# Designing a minibinder against methylmalonyl-CoA epimerase

The target is methylmalonyl-CoA epimerase from Acetobacteraceae.

Target sequence: MRVTRLHHVAIAVTDSAPLEALLGDAFALGTPHRESRAALDIAVFHAGDSAIEVLRPTGPGSSVPAFIAEKGEGLFHICLEVDDLDTAIADLAAKGLRLRAGSPMPGHAGTRVAFLDTATTGGVLFELLEQPRGA

Starting binder: SRIDRELRELVEEARREGLSPVAEALLDFLENYRESGFSPDQVEEFIRKYRELREEGEPEADLLALFEFFV

Co-folded model of the target and the binder:
Amino acid sequence: MRVTRLHHVAIAVTDSAPLEALLGDAFALGTPHRESRAALDIAVFHAGDSAIEVLRPTGPGSSVPAFIAEKGEGLFHICLEVDDLDTAIADLAAKGLRLRAGSPMPGHAGTRVAFLDTATTGGVLFELLEQPRGA
Amino acid sequence: SRIDRELRELVEEARREGLSPVAEALLDFLENYRESGFSPDQVEEFIRKYRELREEGEPEADLLALFEFFV
């Protein structure tokens, strides 16, 4: 398998205004793209070919509130883009890494994604992402 | 649609079982999956995996993690 780039970093917070001001103003990343889904308000700041995603829960419809309650606000996951998701999963399984339940899954915009079981990655949540072929 | 009906049935089942955060996640998925770029086949795969995890008795946190694929 080959990691082709860092796709995004997701950060979980209860109040997004201070972090958005830091990213948008102090770091001059500008106006984020905004989305709302899975009971999350999401602000996406582009930094070159990568993104920083700021996740603020608005209700109980994701695992983010439980993450914040258990681990506190901060880094939620790191997403690595890979050239071939099935090859990556097989290579990582041979090295003792496991998928989180339900992975792999279709992602939005024709991607395929997988989350790794944090028990096998030292407690850091990694997402793997494959771009659609021939898109 | 059949997909919308099936998702609504899952919401009702989750509410009866006392999984309110799961029911909210299913309702939100029902309302937003078209805007997220999922095809009907992809949504059917989601429904199948959700039912498999439920049948295997996976904890609520693992069911909620399925919805993180939206982010």
């Amino acid at each position: 398998m080959r990691v082709t780039r860092l796709h995004h970093v997701a950060i979980a917070v209860t109040d997004s205004a201070p972090l958005e001001a830091l990213l948008g103003d102090a770091f001059a990343l500008g106006t984020p793209h905004r989305e709302s889904r899975a009971a999350l308000d999401i602000a996406v700041f582009h930094a070159g070919d990568s993104a920083i995603e700021v996740l603020r829960p608005t209700g109980p419809g994701s695992s983010v509130p439980a993450f914040i309650a258990e681990k506190g606000e901060g880094l939620f996951h790191i997403c690595l883009e890979v050239d071939d998701l099935d090859t990556a999963i097989a290579d990582l399984a041979a090295k003792g890494l496991r998928l989180r339940a339900g992975s792999p899954m279709p992602g939005h915009a024709g991607t395929r994604v997988a989350f790794l079981d944090t028990a096998t990655t030292g407690g850091v949540l990694f997402e793997l992402l494959e771009q659609p072929r021939g898109a | 649609s059949r997909i919308d009906r099936e998702l609504r049935e899952l919401v009702e089942e989750a509410r009866r079982e006392g999984l309110s955060p799961v029911a909210e996640a299913l309702l939100d998925f029902l309302e937003n999956y078209r805007e997220s770029g999922f095809s009907p086949d992809q949504v059917e795969e989601f429904i199948r995996k959700y039912r498999e995890l439920r049948e295997e008795g996976e904890p609520e946190a693992d069911l909620l993690a399925l919805f993180e694929f939206f982010v």

All structures and effects described here are computed predictions and may not reflect real binding.

## Round 1: Q42R+K49V+D62V+L64V

I'd call Q42R+K49V+D62V+L64V a heavy loser for predicted binding. In the parent sequence, the best design so far, these binder residues touch target P106, M105, A101 and S62, respectively, and K49 hydrogen-bonds to the target's P104 backbone. Valine cannot supply that side-chain bond, but the variant has no reliable placement, so the cause is uncertain. The parent sequence stays.

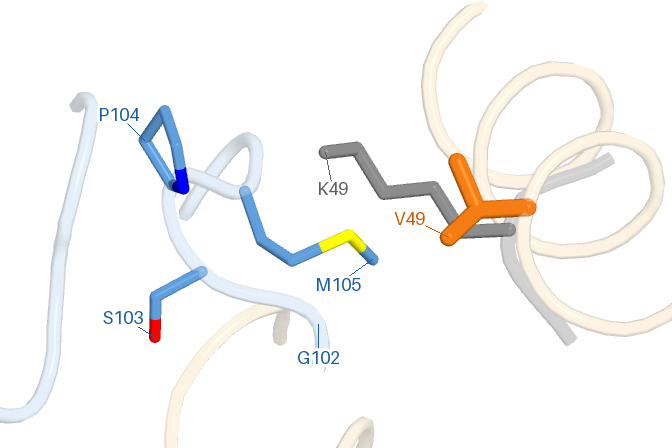
K49V laid onto the parent's pose, with the old side chain gray, the new one orange and target G102, S103, P104 and M105 blue. Dashes in these pictures mark polar contacts in a single prediction; only those that persist from model to model count as bonds in the text.

## Round 2: Q42D+E68D+F69Y+F70M

Against the target, this form is predicted to perform better than the parent sequence. On binder helix 4, Y69 keeps phenylalanine's contacts with target M105, V113 and F115 and adds hydrogen bonds to S103. The shorter D68 retains the salt bridge to target R100 and gains a bond to the S63 backbone, though it leaves F76. Binder D42 still meets target P106, while position 70 shifts its packing from target R37 to A38. The added hydrogen bonds plausibly help, and all four substitutions carry forward.

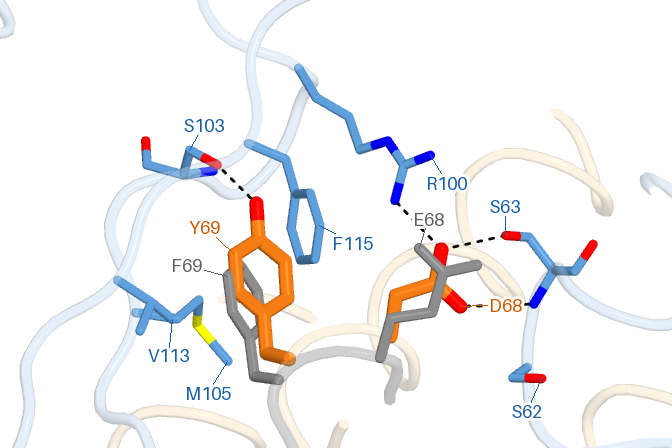
F69Y and E68D with target S63, R100, S103, M105, V113 and F115.

## Round 3: L53V+L66A+F67Y+M70E

L53V+L66A+F67Y+M70E sharply weakens predicted binding, leaving no dependable model of the complex. Binder L53 and L66 originally lie near target A101, F67 against G61, and M70 against A38. Trimming two leucines and replacing methionine with a charge may cost hydrophobic packing. The set is discarded.

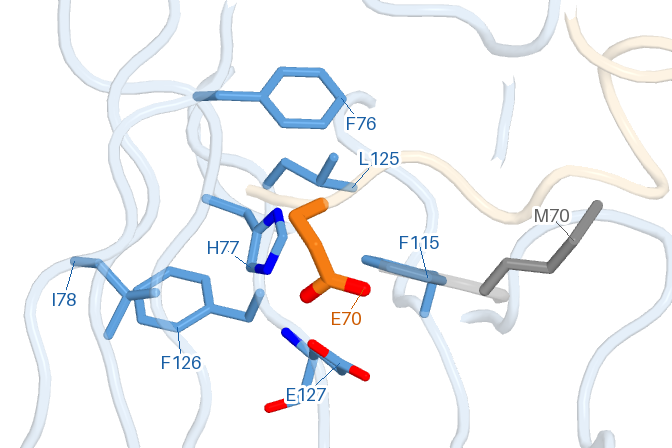
M70E laid onto the parent's pose, near target F76, H77, F115 and E127.

## Round 4: F46R+L64W+Y69H

I'd call F46R+L64W+Y69H a major loser in the prediction, and it is dropped. The binder shifts: H69 bonds to target R37 and H108, abandoning tyrosine's site at S103, M105, V113 and F115. Binder R46 adds a bond to the target's P106 backbone, and W64 presses on target S62, S63 and A66. These new contacts apparently cannot make up for those lost.

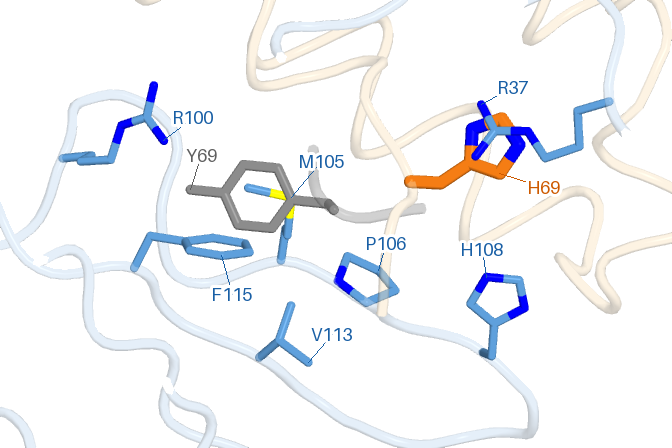
Y69H with target R37, M105, H108, V113 and F115.

## Round 5: D28F+E45K+L64A+Y69F

This form is expected to perform worse than the parent sequence, which stays. Binder F28 touches target A39 but loses aspartate's hydrogen bond to its backbone. Binder F69 lacks the hydroxyl for bonding to target S103 and keeps only M105, while K45 and A64 change little at the interface. Lost hydrogen bonding is a reasonable explanation.

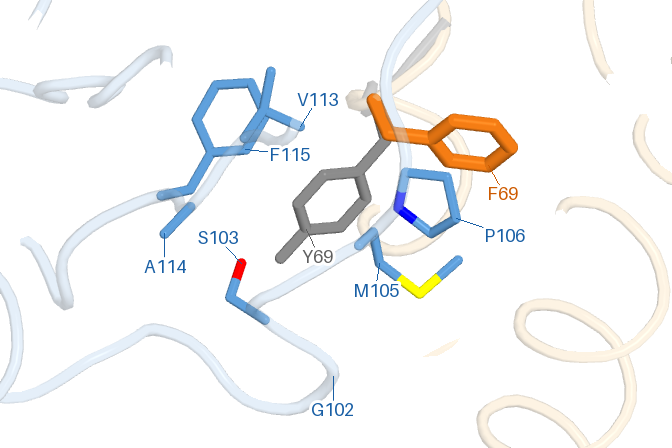
Y69F with target S103, M105, V113 and F115.

## Round 6: V71I

V71I strengthens predicted binding and carries forward. The binder's last residue still rests against target L40 and L55, and its backbone now hydrogen-bonds to R37 and H108. Elsewhere, binder Y69 gains target G102 and M70 loses A38. Isoleucine's extra carbon probably fills the hydrophobic patch better and seats the chain end for bonding.

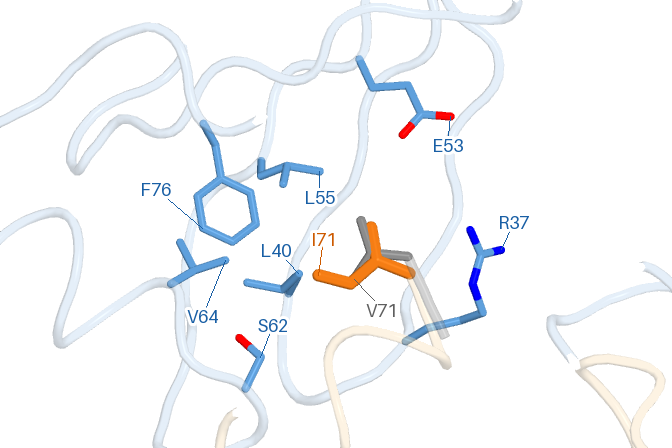
V71I with target R37, L40 and L55.

## Round 7: E24V

I'd call E24V neutral for predicted binding, so E24 stays. Both side chains, on binder helix 2, lie against target P60. Proline's ring offers a nonpolar surface, which glutamate's carbon stem may cover about as well as valine does.

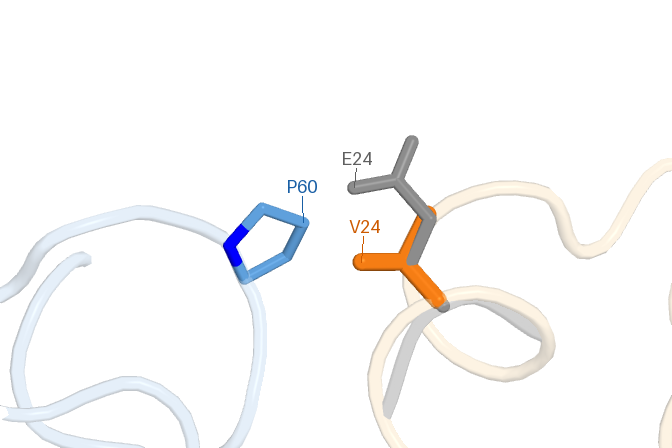
E24V beside target P60.

## Round 8: D42E+K49Q+D68N+Y69M

In the prediction, this form performs worse than the parent sequence and is set aside. Uncharged binder N68 loses the salt bridge to target R100 and the bond to the S63 backbone. Of tyrosine's many target partners, M69 keeps only M105. Binder Q49 retains the bond to target P104 but loses M105 and the G102 bond, while E42 stays on P106. The losses at 68 and 69 seem the likeliest causes.

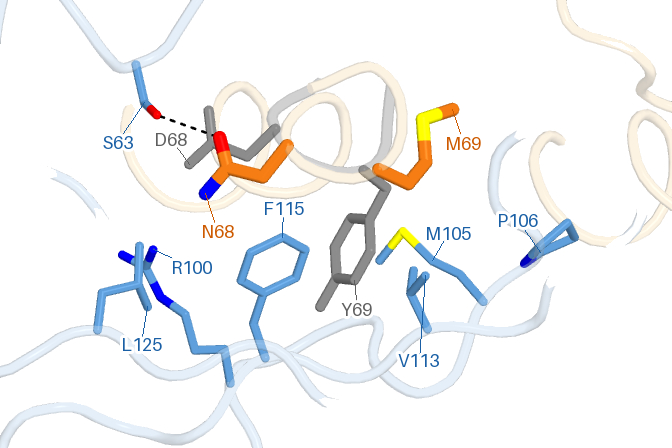
Y69M and D68N with target S63, R100, M105, V113 and F115.

## Round 9: P21F+S36I+K49F+L64Q

P21F+S36I+K49F+L64Q greatly weakens modelled binding and is dropped. Binder F49 still covers target G102 and M105, but cannot replace lysine's bonds to the G102 and P104 backbone. Binder I36 touches target R37 and loses the backbone-to-backbone bond with A109. Binder F21 remains on target P60, and Q64 stays peripheral. Trading hydrogen bonds for bulk appears costly here.

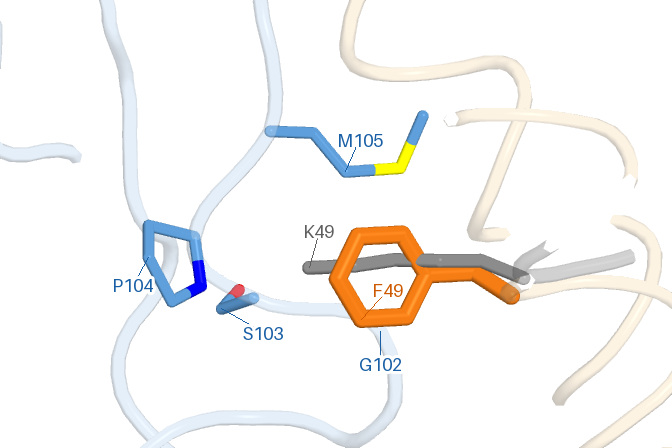
K49F with target G102, S103, P104 and M105.

## Round 10: E24R+F38S+L53D+A65V

I'd call this set a big loser for predicted binding, with no credible docked structure, and the parent sequence stays. The binder's loop residue F38 originally covers target G107 and H108, a surface serine is probably too small to span. The other substitutions put charges near target P60 and A101 and add bulk near S63 and R100, so any could contribute.

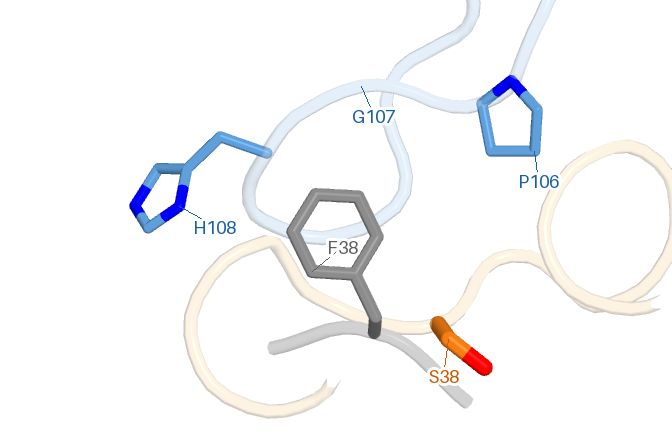
F38S with target P106, G107 and H108.

## Round 11: E24A

The E24A form is predicted to perform on a par with the parent sequence and is not kept. Binder A24 only grazes target P60, while M70 regains target A38 and Y69 loses G102. Since shortening the side chain costs so little, its P60 contact probably contributes little.

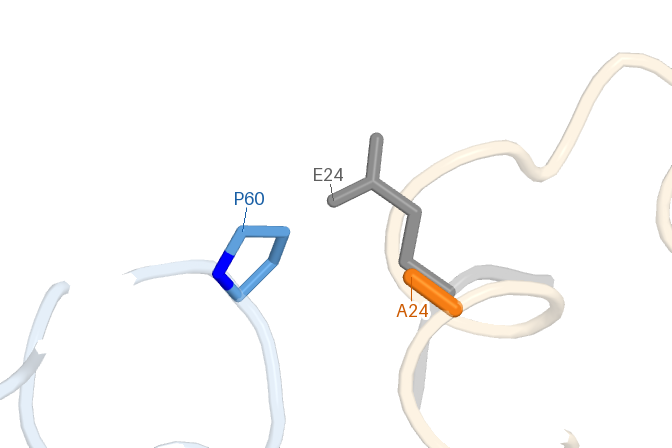
E24A beside target P60.

## Round 12: A25V+D42T+E45G+D68N

A25V+D42T+E45G+D68N severely weakens predicted binding and is discarded. No placement is trustworthy, so we reason from the parent sequence. Binder N68 removes the charge facing target R100, and V25 may crowd target G61. Binder T42 and G45 alter the contacts with target P106, and glycine may also loosen helix 3.

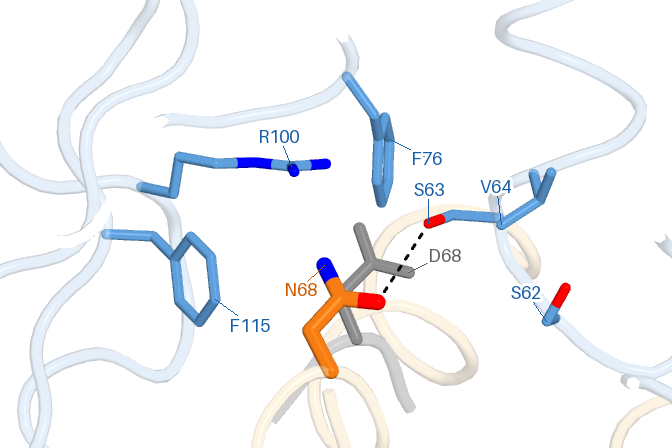
D68N with target S63, R100 and F115.

## Round 13: R15E+E24M+L53F

I'd call R15E+E24M+L53F a winner for predicted binding, and all three carry forward. Where binder L53 only brushes target A101, F53 lies against A101 and G102, whose small size suits a flat ring. Binder M24 keeps target P60, Y69 loses A114, and position 15 has no lasting target contact before or after. F53 is the most plausible contributor, though it is not tested alone.

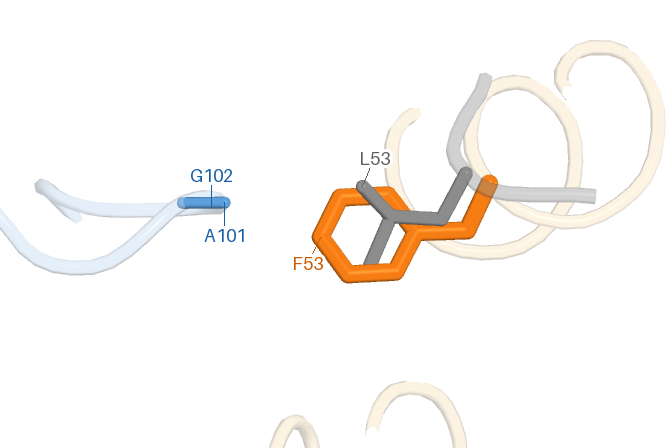
L53F with target A101 and G102.

## Round 14: M24V

The M24V form is expected to match the parent sequence, so M24 stays. Both residues touch target P60. Valine is now level with both glutamate and methionine, suggesting that the previous gain owes little to binder position 24.

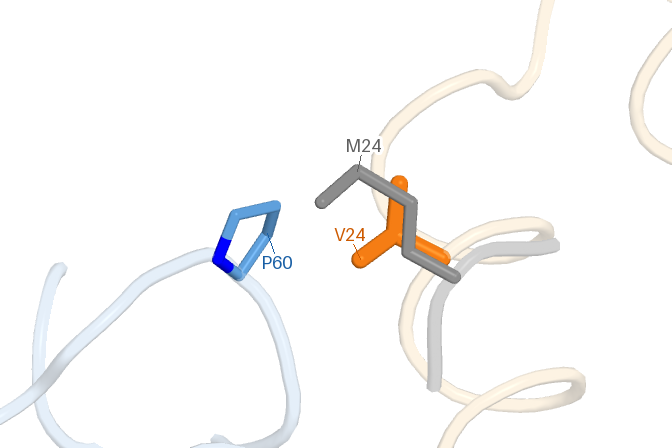
M24V beside target P60.

## Round 15: E45D+L64K+D68E

E45D+L64K+D68E markedly weakens predicted binding, leaves the complex unresolved and is dropped. Binder D45 shortens a side chain touching target P106, and K64 puts a charge where leucine meets target G61. Binder E68 may fit target S63 less well than aspartate, but it forms the R100 salt bridge in the starting design, so length alone is an unconvincing explanation.

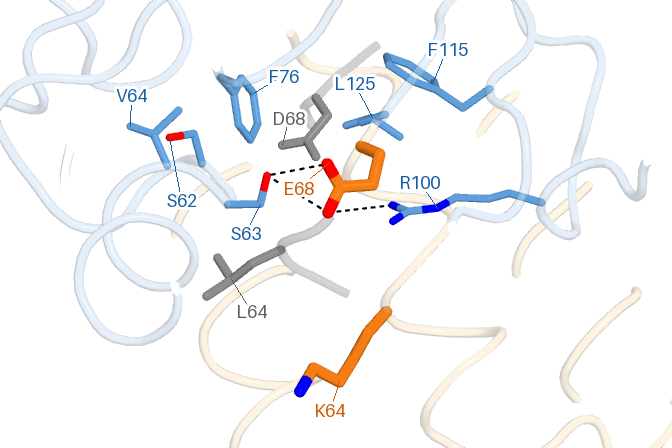
D68E and L64K with target S62, S63, R100 and F115.

## Round 16: N32H+S36A

I'd call N32H+S36A a winner in the prediction, and both carry forward. Binder H32 lightly touches target S36 and R37, where asparagine has no persistent contact. Binder A36 preserves the backbone bond to target A109, and binder D28 and M70 both gain packing with target A38. Alanine may stabilize helix 2, but these small changes do not clearly explain the gain.

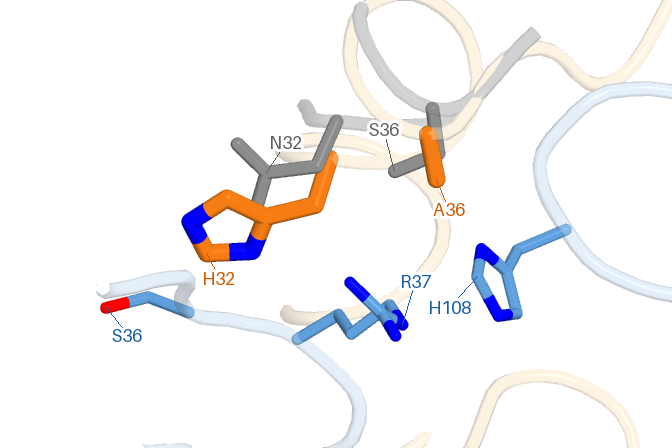
Binder S36A and N32H with target S36, R37 and H108.

## Round 17: D42R+Y69W

This form is predicted to perform far worse than the parent sequence, which stays. The model cannot place it reliably. Binder W69 is bulkier than tyrosine and lacks the hydroxyl for target S103, so it may fit poorly among M105, V113 and F115. Binder R42 also reverses the charge beside target P106 and could share responsibility.

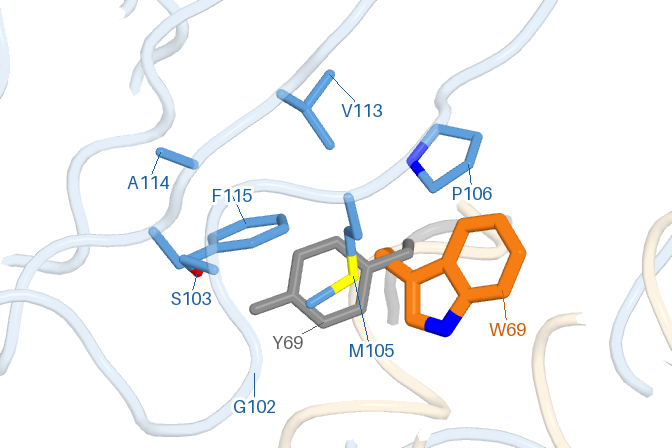
Y69W with target S103, M105, V113 and F115.

## Round 18: F53Y+Y69D

F53Y+Y69D strongly weakens modelled binding and is not kept. Binder Y53 adds hydrogen bonds to the backbone of target A101 and G102. However, binder D69 keeps only target V113, and D68 loses its bond to the target's S63 backbone. Replacing a ring with a small charged group in a largely hydrophobic site probably outweighs any benefit at 53.

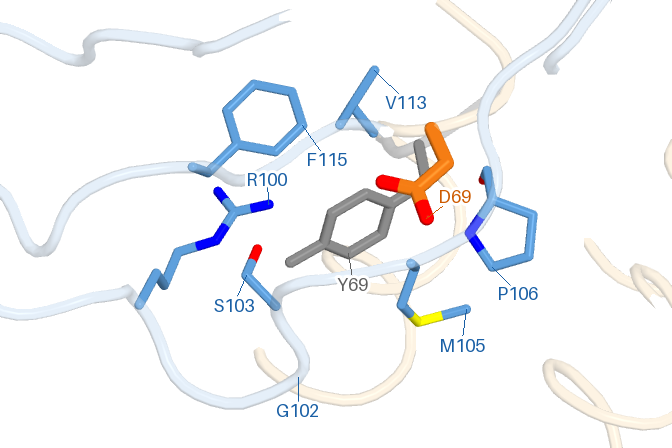
Y69D with target S103, M105, V113 and F115.

## Round 19: F38Q+K49L+L66Q+Y69K

I'd call this set a severe loser for predicted binding, and it is discarded. No convincing complex emerges. The binder gives up the F38 ring over target P106, G107 and H108, and the Y69 ring against M105, V113 and F115, which likely hurts. Changes at binder 49 and 66, both near target G102, may also contribute.

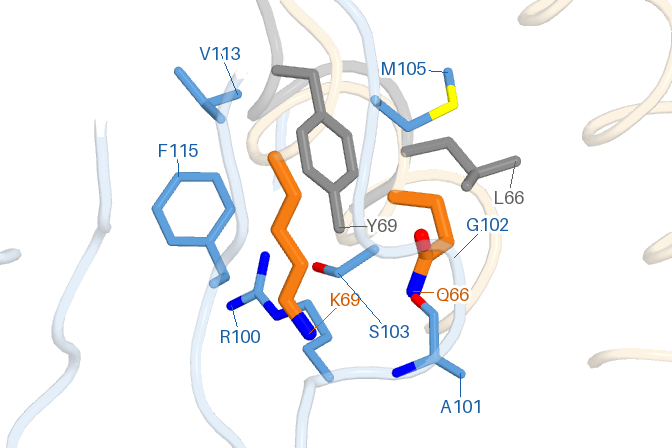
Y69K and L66Q laid onto the parent's pose, with target G102, S103, M105, V113 and F115.

## The best design

The round 16 design is the best overall, with a confidently modelled interface and predicted binding far better than at the start. It carries R15E+E24M+N32H+S36A+Q42D+L53F+E68D+F69Y+F70M+V71I.

Final binder: SRIDRELRELVEEAEREGLSPVAMALLDFLEHYREAGFSPDDVEEFIRKYREFREEGEPEADLLALFDYMI

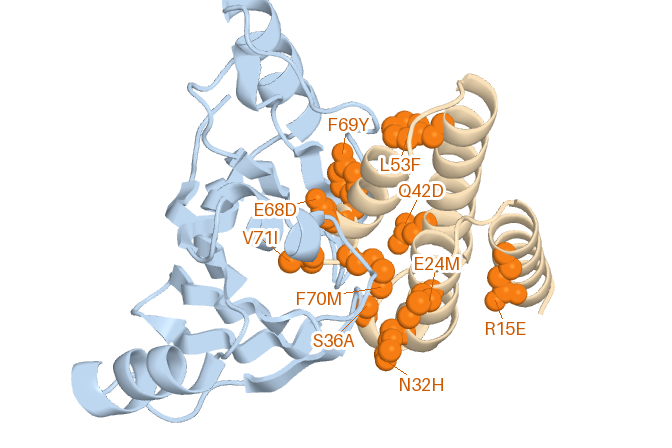
The final complex, with the target pale blue, the binder pale orange and side chains that differ from the start as orange spheres.

## What this target wants from a binder

The predictions favor an interface centered on the binder's C-terminal end. Tyrosine at 69 combines a ring for target M105, V113 and F115 with a hydroxyl for S103. Aspartate at 68 pairs with target R100 and bonds to S63. Methionine at 70 meets target A38, and isoleucine at 71 covers L40 and L55, with both backbones bonding to R37. Of these preferences, only isoleucine over valine is tested in isolation.

Around this center, the favored design lays binder F38, F46 and F53 along the target's A101 to H108 stretch, with K49 against G102 and M105, and D42 and E45 beside P106. On helix 2, it keeps small residues at 25 and 36, near target G61 and A109, and D28 for the backbone of target A38 and A39. Binder position 24 tolerates glutamate, valine, alanine or methionine.

The predictions argue against replacing binder Y69, neutralizing D68, removing the F38 ring or exchanging K49 for a hydrophobic residue. Each warning comes from combined substitutions, so the individual costs remain uncertain.